Fitting a nanobody to the B5 domain of a tRNA ligase

A glutamate sits on a helix of the target, with acidic neighbours on one side and a largely hydrophobic surface on the other. The target is the B5 domain of the phenylalanine--tRNA ligase beta subunit from Saccharolobus islandicus, and the binder is a 124-residue nanobody. Every structure and outcome here comes from computer prediction, not measurement.

Target sequence: FLHKIQNVREEYVKKILGIKTSKEEICKHVMRMRMNCDIENGVIRVTVPQYRVDILNEIDVVEDIAMSIGYNNLEP

Starting nanobody: EVQLVESGGGLVKPGGSLRLSCAASGFLSDFLFVAWFRQAPGKEREFVSAITRSGRTPYADSVKGRFTISRDNAKNSLYLQMNSLRAEDTAVYYCAAMSYGGNPSFGPGGFAYWGQGTLVTVSS

Folding the sequences together gives this model.
């Protein structure tokens, strides 16, 4: 199986996106983008499915989170 | 600090096509999102499409399947190919860029840099 675990730091997400958030909220956005998300010992662990060949490192997950936030602003 | 200049607007009949360009004075690849917005007379500025640093392209539902955003990093330019144009597409179209650390809203408040706009009129 071609699964990848990508760790994501809450403080990195906050810095790159300029937002106030929590680990739980980050995982909601990650799961909306169809990736599994677990929080273990304060670390966000993202399971990247094999078809997401565009997810190479932490910043690519942060971009997905940004996409999820942006799409929320388009909903009624 | 970047300057954005749109071009390619004009008058076109319904069902027609038009291609917009945005020339940047800085590197577009330095931004989290680069996007097109539009503003019809008497309405708020609305999101049309963006391209991400990695090349992903979200679209507003109203333009999906008709508009295509693209970027040429060598020319430092952003493009919007508009097909099957309708009267409701009439608006001033703006190029915009989102810096890092600026809340990722597809509303206008998420974008720090803006061009002056180019007018697109779709009329019989």

That glutamate is E63, numbering each chain sequentially rather than by an antibody scheme. The binder's CDR2 loop surrounds it with T52, R53, S54 and R56, while CDR3 runs along target I16 and L17 and reaches L74. Each mutant is built on, and compared with, the best design so far, called the reference.

Binder P104, in CDR3, rests against target L17, A66 and I69. Would P104M tighten or loosen the grip on the target?

Prediction: Loosen it. The mutant has no reliable modelled pose, so its contacts are unknown. Methionine may be too long for the space that proline fills.

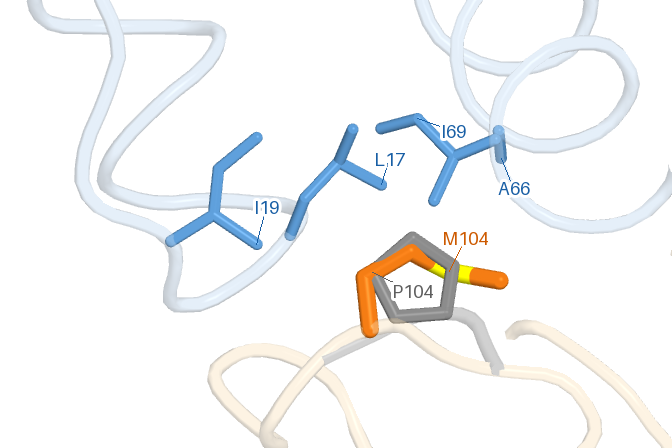
P104M beside target L17, I19, A66 and I69, with the old side chain gray, the new one orange and target residues blue. Each close-up shows one of several predicted models, with close polar atoms joined by dashes; the text follows the consensus of the predictions, so the two can differ.

Binder R53 touches target I59 and forms salt bridges with D60 and E63, while binder P104 sits on its hydrophobic patch. Does the nanobody bind better with R53L+P104N?

Prediction: No, worse. Again no dependable pose emerges. Removing a positive charge beside acids could hurt, as could putting an amide on a nonpolar surface.

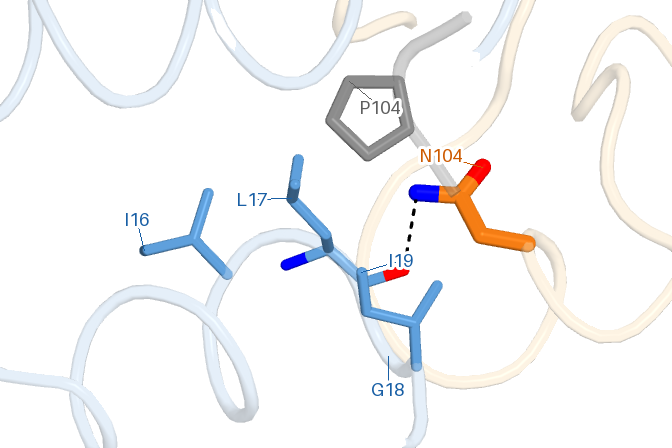
P104N near target I16, L17, G18 and I19, with the old binder laid onto the new pose.

Binder S54 hydrogen-bonds to target E63 through both backbone and side chain, and binder S105 hydrogen-bonds to target N73. Which way does S54G+S105N shift affinity?

Prediction: Upward; affinity likely rises, and this mutant becomes the reference. G54 keeps the backbone bond, and N105 lies against target N73. Binder R56 gains a salt bridge with target D60 and a hydrogen bond to the backbone of target D54. Glycine may give the arginine room to settle, though either edit could be responsible.

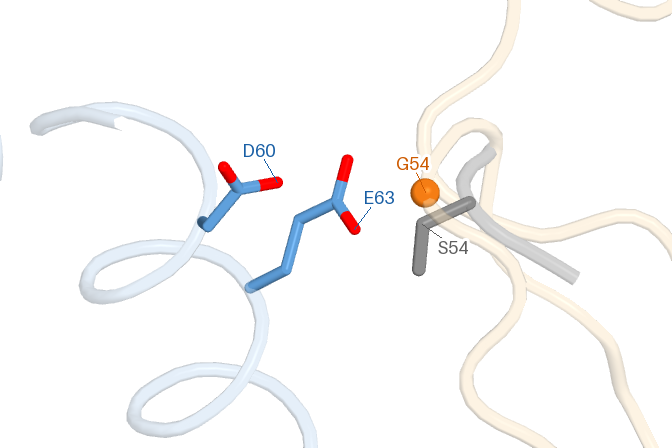
S54G beside target D60 and E63.

Binder G54 holds target E63 through its backbone, and binder F106 covers target G70, Y71 and L74. Is G54H+F106T a better binder, a worse one, or equivalent?

Prediction: A worse binder. H54 hydrogen-bonds to target D54 and D60, but T106 makes no lasting contact. The pose shifts, parting binder F47 from target L74 and breaking the salt bridge from binder R53 to target E63. The new bonds apparently cannot offset these losses.

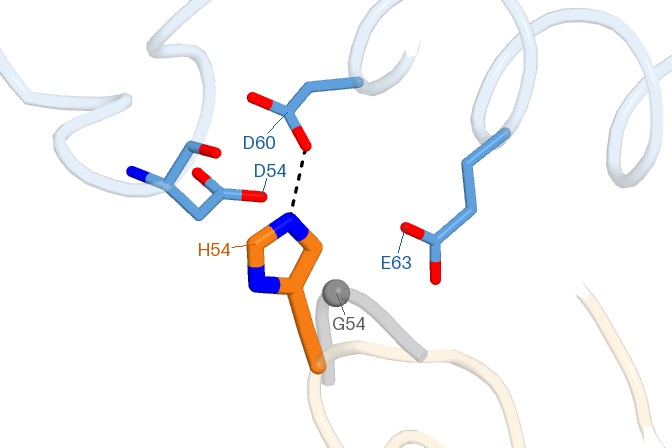
G54H among target D54, D60 and E63.

Binder R56 forms salt bridges with target D54, D60, E63 and D64, but lies near the positive target R52. Binder Y100 leans on target I16. Would R56H+Y100F strengthen or weaken the hold?

Prediction: Weaken it. F100 still meets target I16, and H56 hydrogen-bonds to target D54 and D64, but the salt bridges vanish. A mostly neutral histidine probably suits this acidic cluster less well, even if it eases the repulsion.

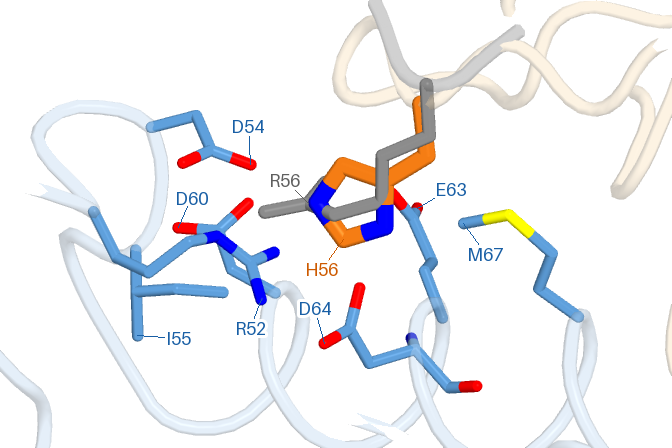
R56H amid target R52, D54, D60, E63, D64 and M67.

Binder G54 offers target E63 only its backbone, and binder M98 has no stable contact with the target. Does G54S+M98I improve binding?

Prediction: No, binding is expected to worsen. Serine regains its side-chain bond to target E63, and I98 stays off the interface. Binder R56 loses the contacts it gained when glycine arrived, which supports the idea that it needs room, although I98 may also matter.

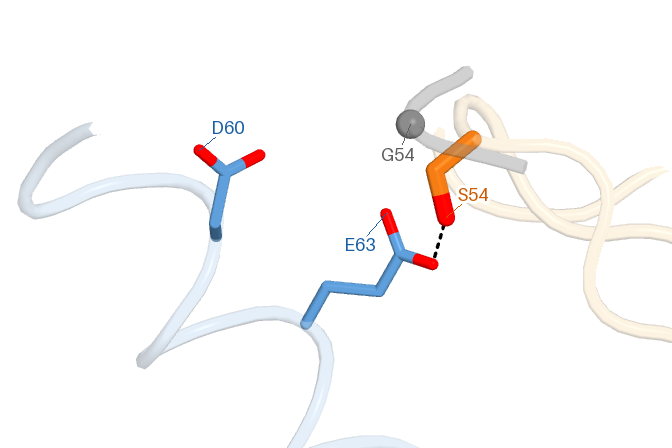
G54S beside target D60 and E63.

Binder L28, in CDR1, makes no lasting target contact. Binder N103 shares a backbone hydrogen bond with target L17 and touches I19. Where does L28I+N103G send affinity?

Prediction: Downward; affinity likely drops sharply. There is no trustworthy pose, so contacts cannot explain the fall.

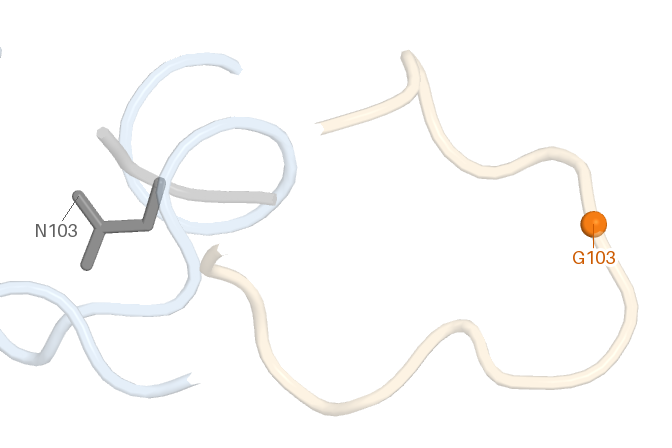
N103G with the old binder laid onto the new pose and no target residue close enough to draw.

The backbone of binder Y59 hydrogen-bonds to target Y71, while binder N103 meets target L17 and I19. How does Y59G+N103G rate: better, worse, or equivalent?

Prediction: A better binder, and the new reference. Both glycines keep their backbone bonds. The contact with target I19 goes, but binder L32 now reaches target L17, and binder F106 reaches target M67. Extra flexibility may help the loops settle. Since N103G also appears in the previous mutant, its partner edit evidently matters.

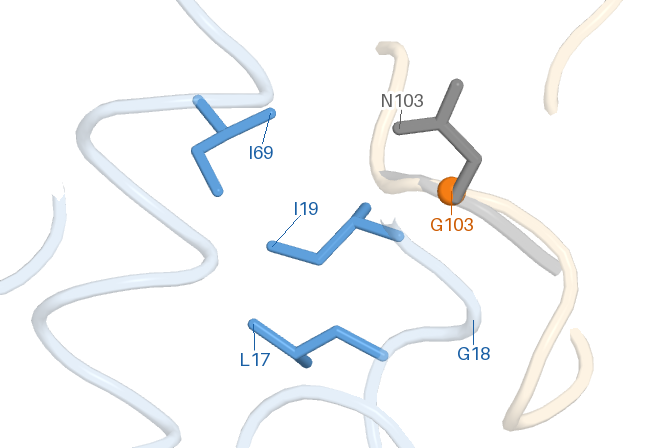
N103G beside target L17, G18, I19 and I69.

Binder N105 lies against target N73. Would N105Y tighten or loosen the grip?

Prediction: Loosen it greatly. Y105 lies against target I69 and E75 instead. Binder D61 and K64 gain hydrogen bonds to target Y71, but the newly won contacts of binder L32 and F106 disappear. The large ring may disturb how CDR3 sits.

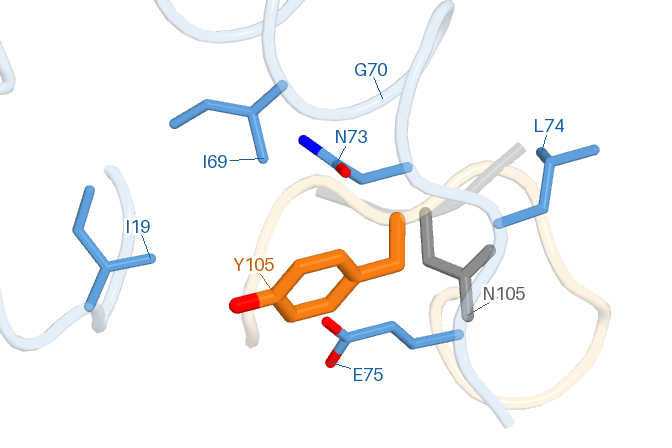
N105Y among target I19, I69, G70, N73, L74 and E75.

Binder T52 both touches and hydrogen-bonds to target E63, and binder G103 pairs with the backbone of target L17. Does the nanobody bind better with T52N+G103M?

Prediction: No, worse. N52 keeps only the hydrogen bond. M103 touches target I19, and the bond to target L17 passes to binder G102. Binder G54 also loses its bond to target E63, so both loops seem disturbed, and neither edit can be singled out.

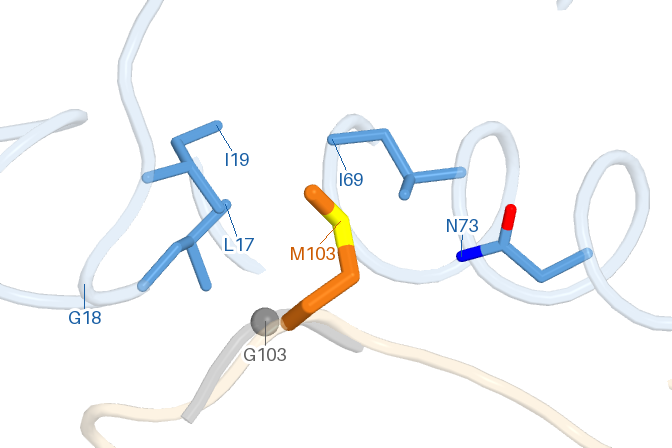
G103M near target L17, G18, I19, I69 and N73.

Binder T52 and G54 both hydrogen-bond to target E63. In which direction does T52M+G54K move affinity?

Prediction: Downward, likely by a lot. No convincing pose is found. Lysine's charge suits an acidic patch, but the long side chains may crowd it, and methionine lacks threonine's hydroxyl.

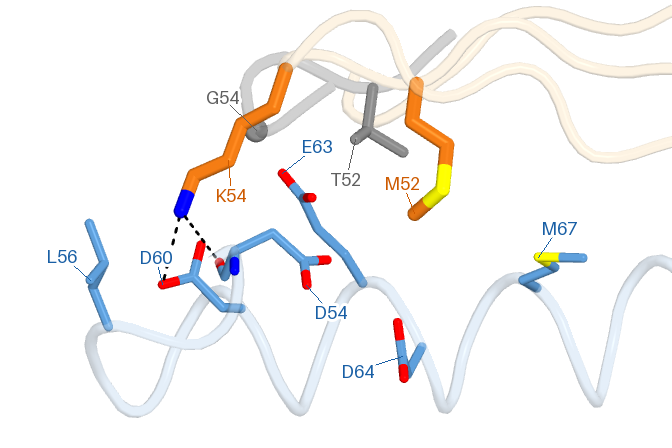
T52M+G54K near target D54, L56, D60, E63, D64 and M67.

Binder G59 bonds through its backbone to target Y71, and binder G109 has no persistent target contact. Is G59Y+G109E better, worse, or equivalent?

Prediction: A worse binder. Y59 keeps the backbone bond and E109 finds no partner, while binder F106 slips off target M67. This fits a preference for glycine at 59, but the contacts explain little and E109 could contribute.

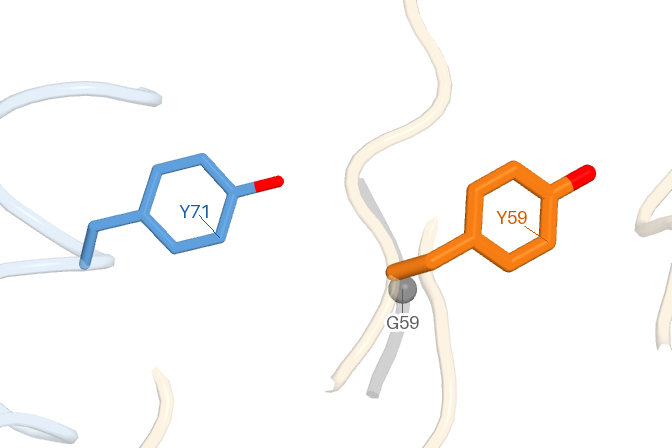
G59Y beside target Y71.

Binder P104 nestles against target L17, A66 and I69, and its backbone now bonds to target N73. Would P104V tighten or loosen the hold?

Prediction: Tighten it slightly, making this the reference. V104 covers the same patch, although the backbone bond goes and binder F106 leaves target M67. The contacts do not explain the gain. Valine is compact and nonpolar like proline, which may be why it fits where methionine, in the starting design, does not.

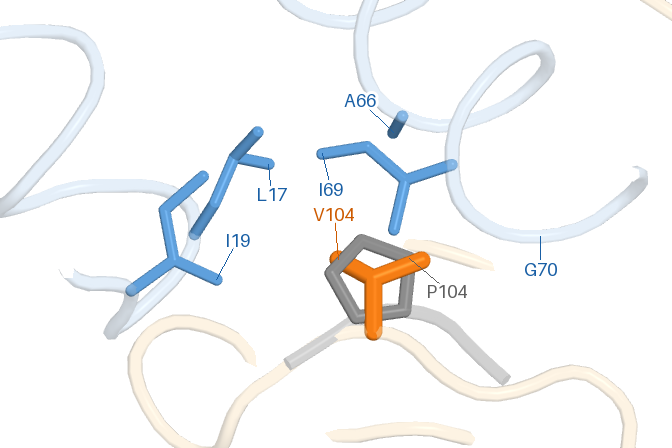
P104V among target L17, I19, A66, I69 and G70.

With valine next door, binder N105 still touches target N73. Does N105Y improve binding in this setting?

Prediction: No, binding is expected to weaken. This time Y105 stays on target N73, but binder G59 loses its bond to target Y71. Tyrosine loses in both backgrounds, suggesting that its bulk is awkward here.

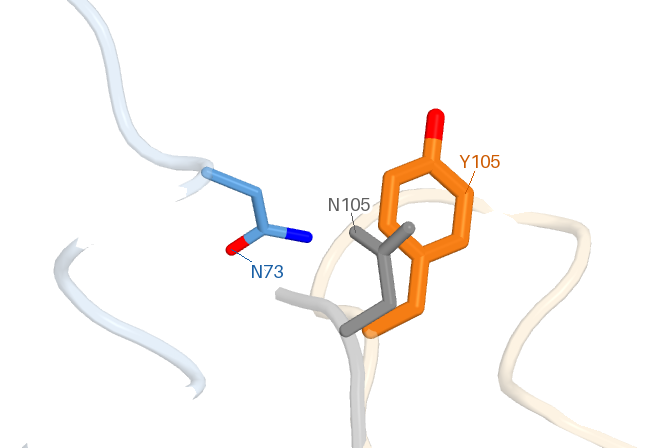
N105Y beside target N73.

The best design overall is S54G+Y59G+N103G+P104V+S105N. It is predicted to bind far better than the start, with moderate confidence in the modelled interface.

Final nanobody: EVQLVESGGGLVKPGGSLRLSCAASGFLSDFLFVAWFRQAPGKEREFVSAITRGGRTPGADSVKGRFTISRDNAKNSLYLQMNSLRAEDTAVYYCAAMSYGGGVNFGPGGFAYWGQGTLVTVSS

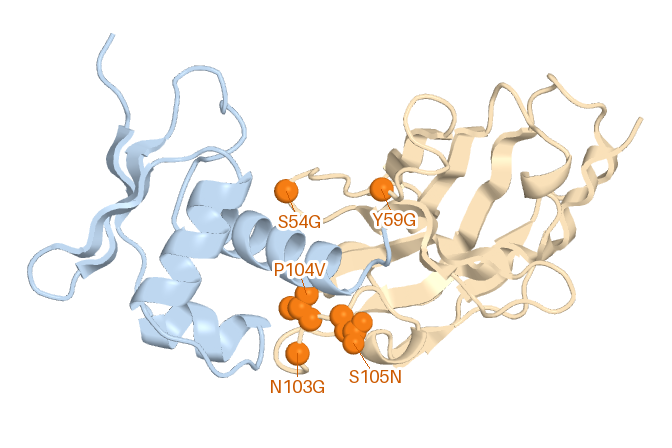
The final complex, with the target pale blue, the binder pale orange and side chains that differ from the start as orange spheres.

At the target's acidic cluster of D54, D60, E63 and D64, the predictions favor arginines at binder positions 53 and 56 with small neighbours: threonine at 52 and glycine at 54. Along target I16 and L17, they favor backbone hydrogen bonds from binder G101 and G103, with binder G59 making another to target Y71. Most of these preferences rest on paired edits, and G101 is untested.

On the hydrophobic side, the predictions favor compact valine or proline at binder 104 against target L17, A66 and I69, a modest polar residue such as asparagine at 105, and phenylalanine at 106 over target G70 and L74. Binder F33, F47 and P58, never edited, complete the cover of target M67, Y71 and L74. The things to avoid are a long side chain at 104, tyrosine at 105 and, less certainly, shrinking F106, losing either arginine or crowding the binder's approach to target E63.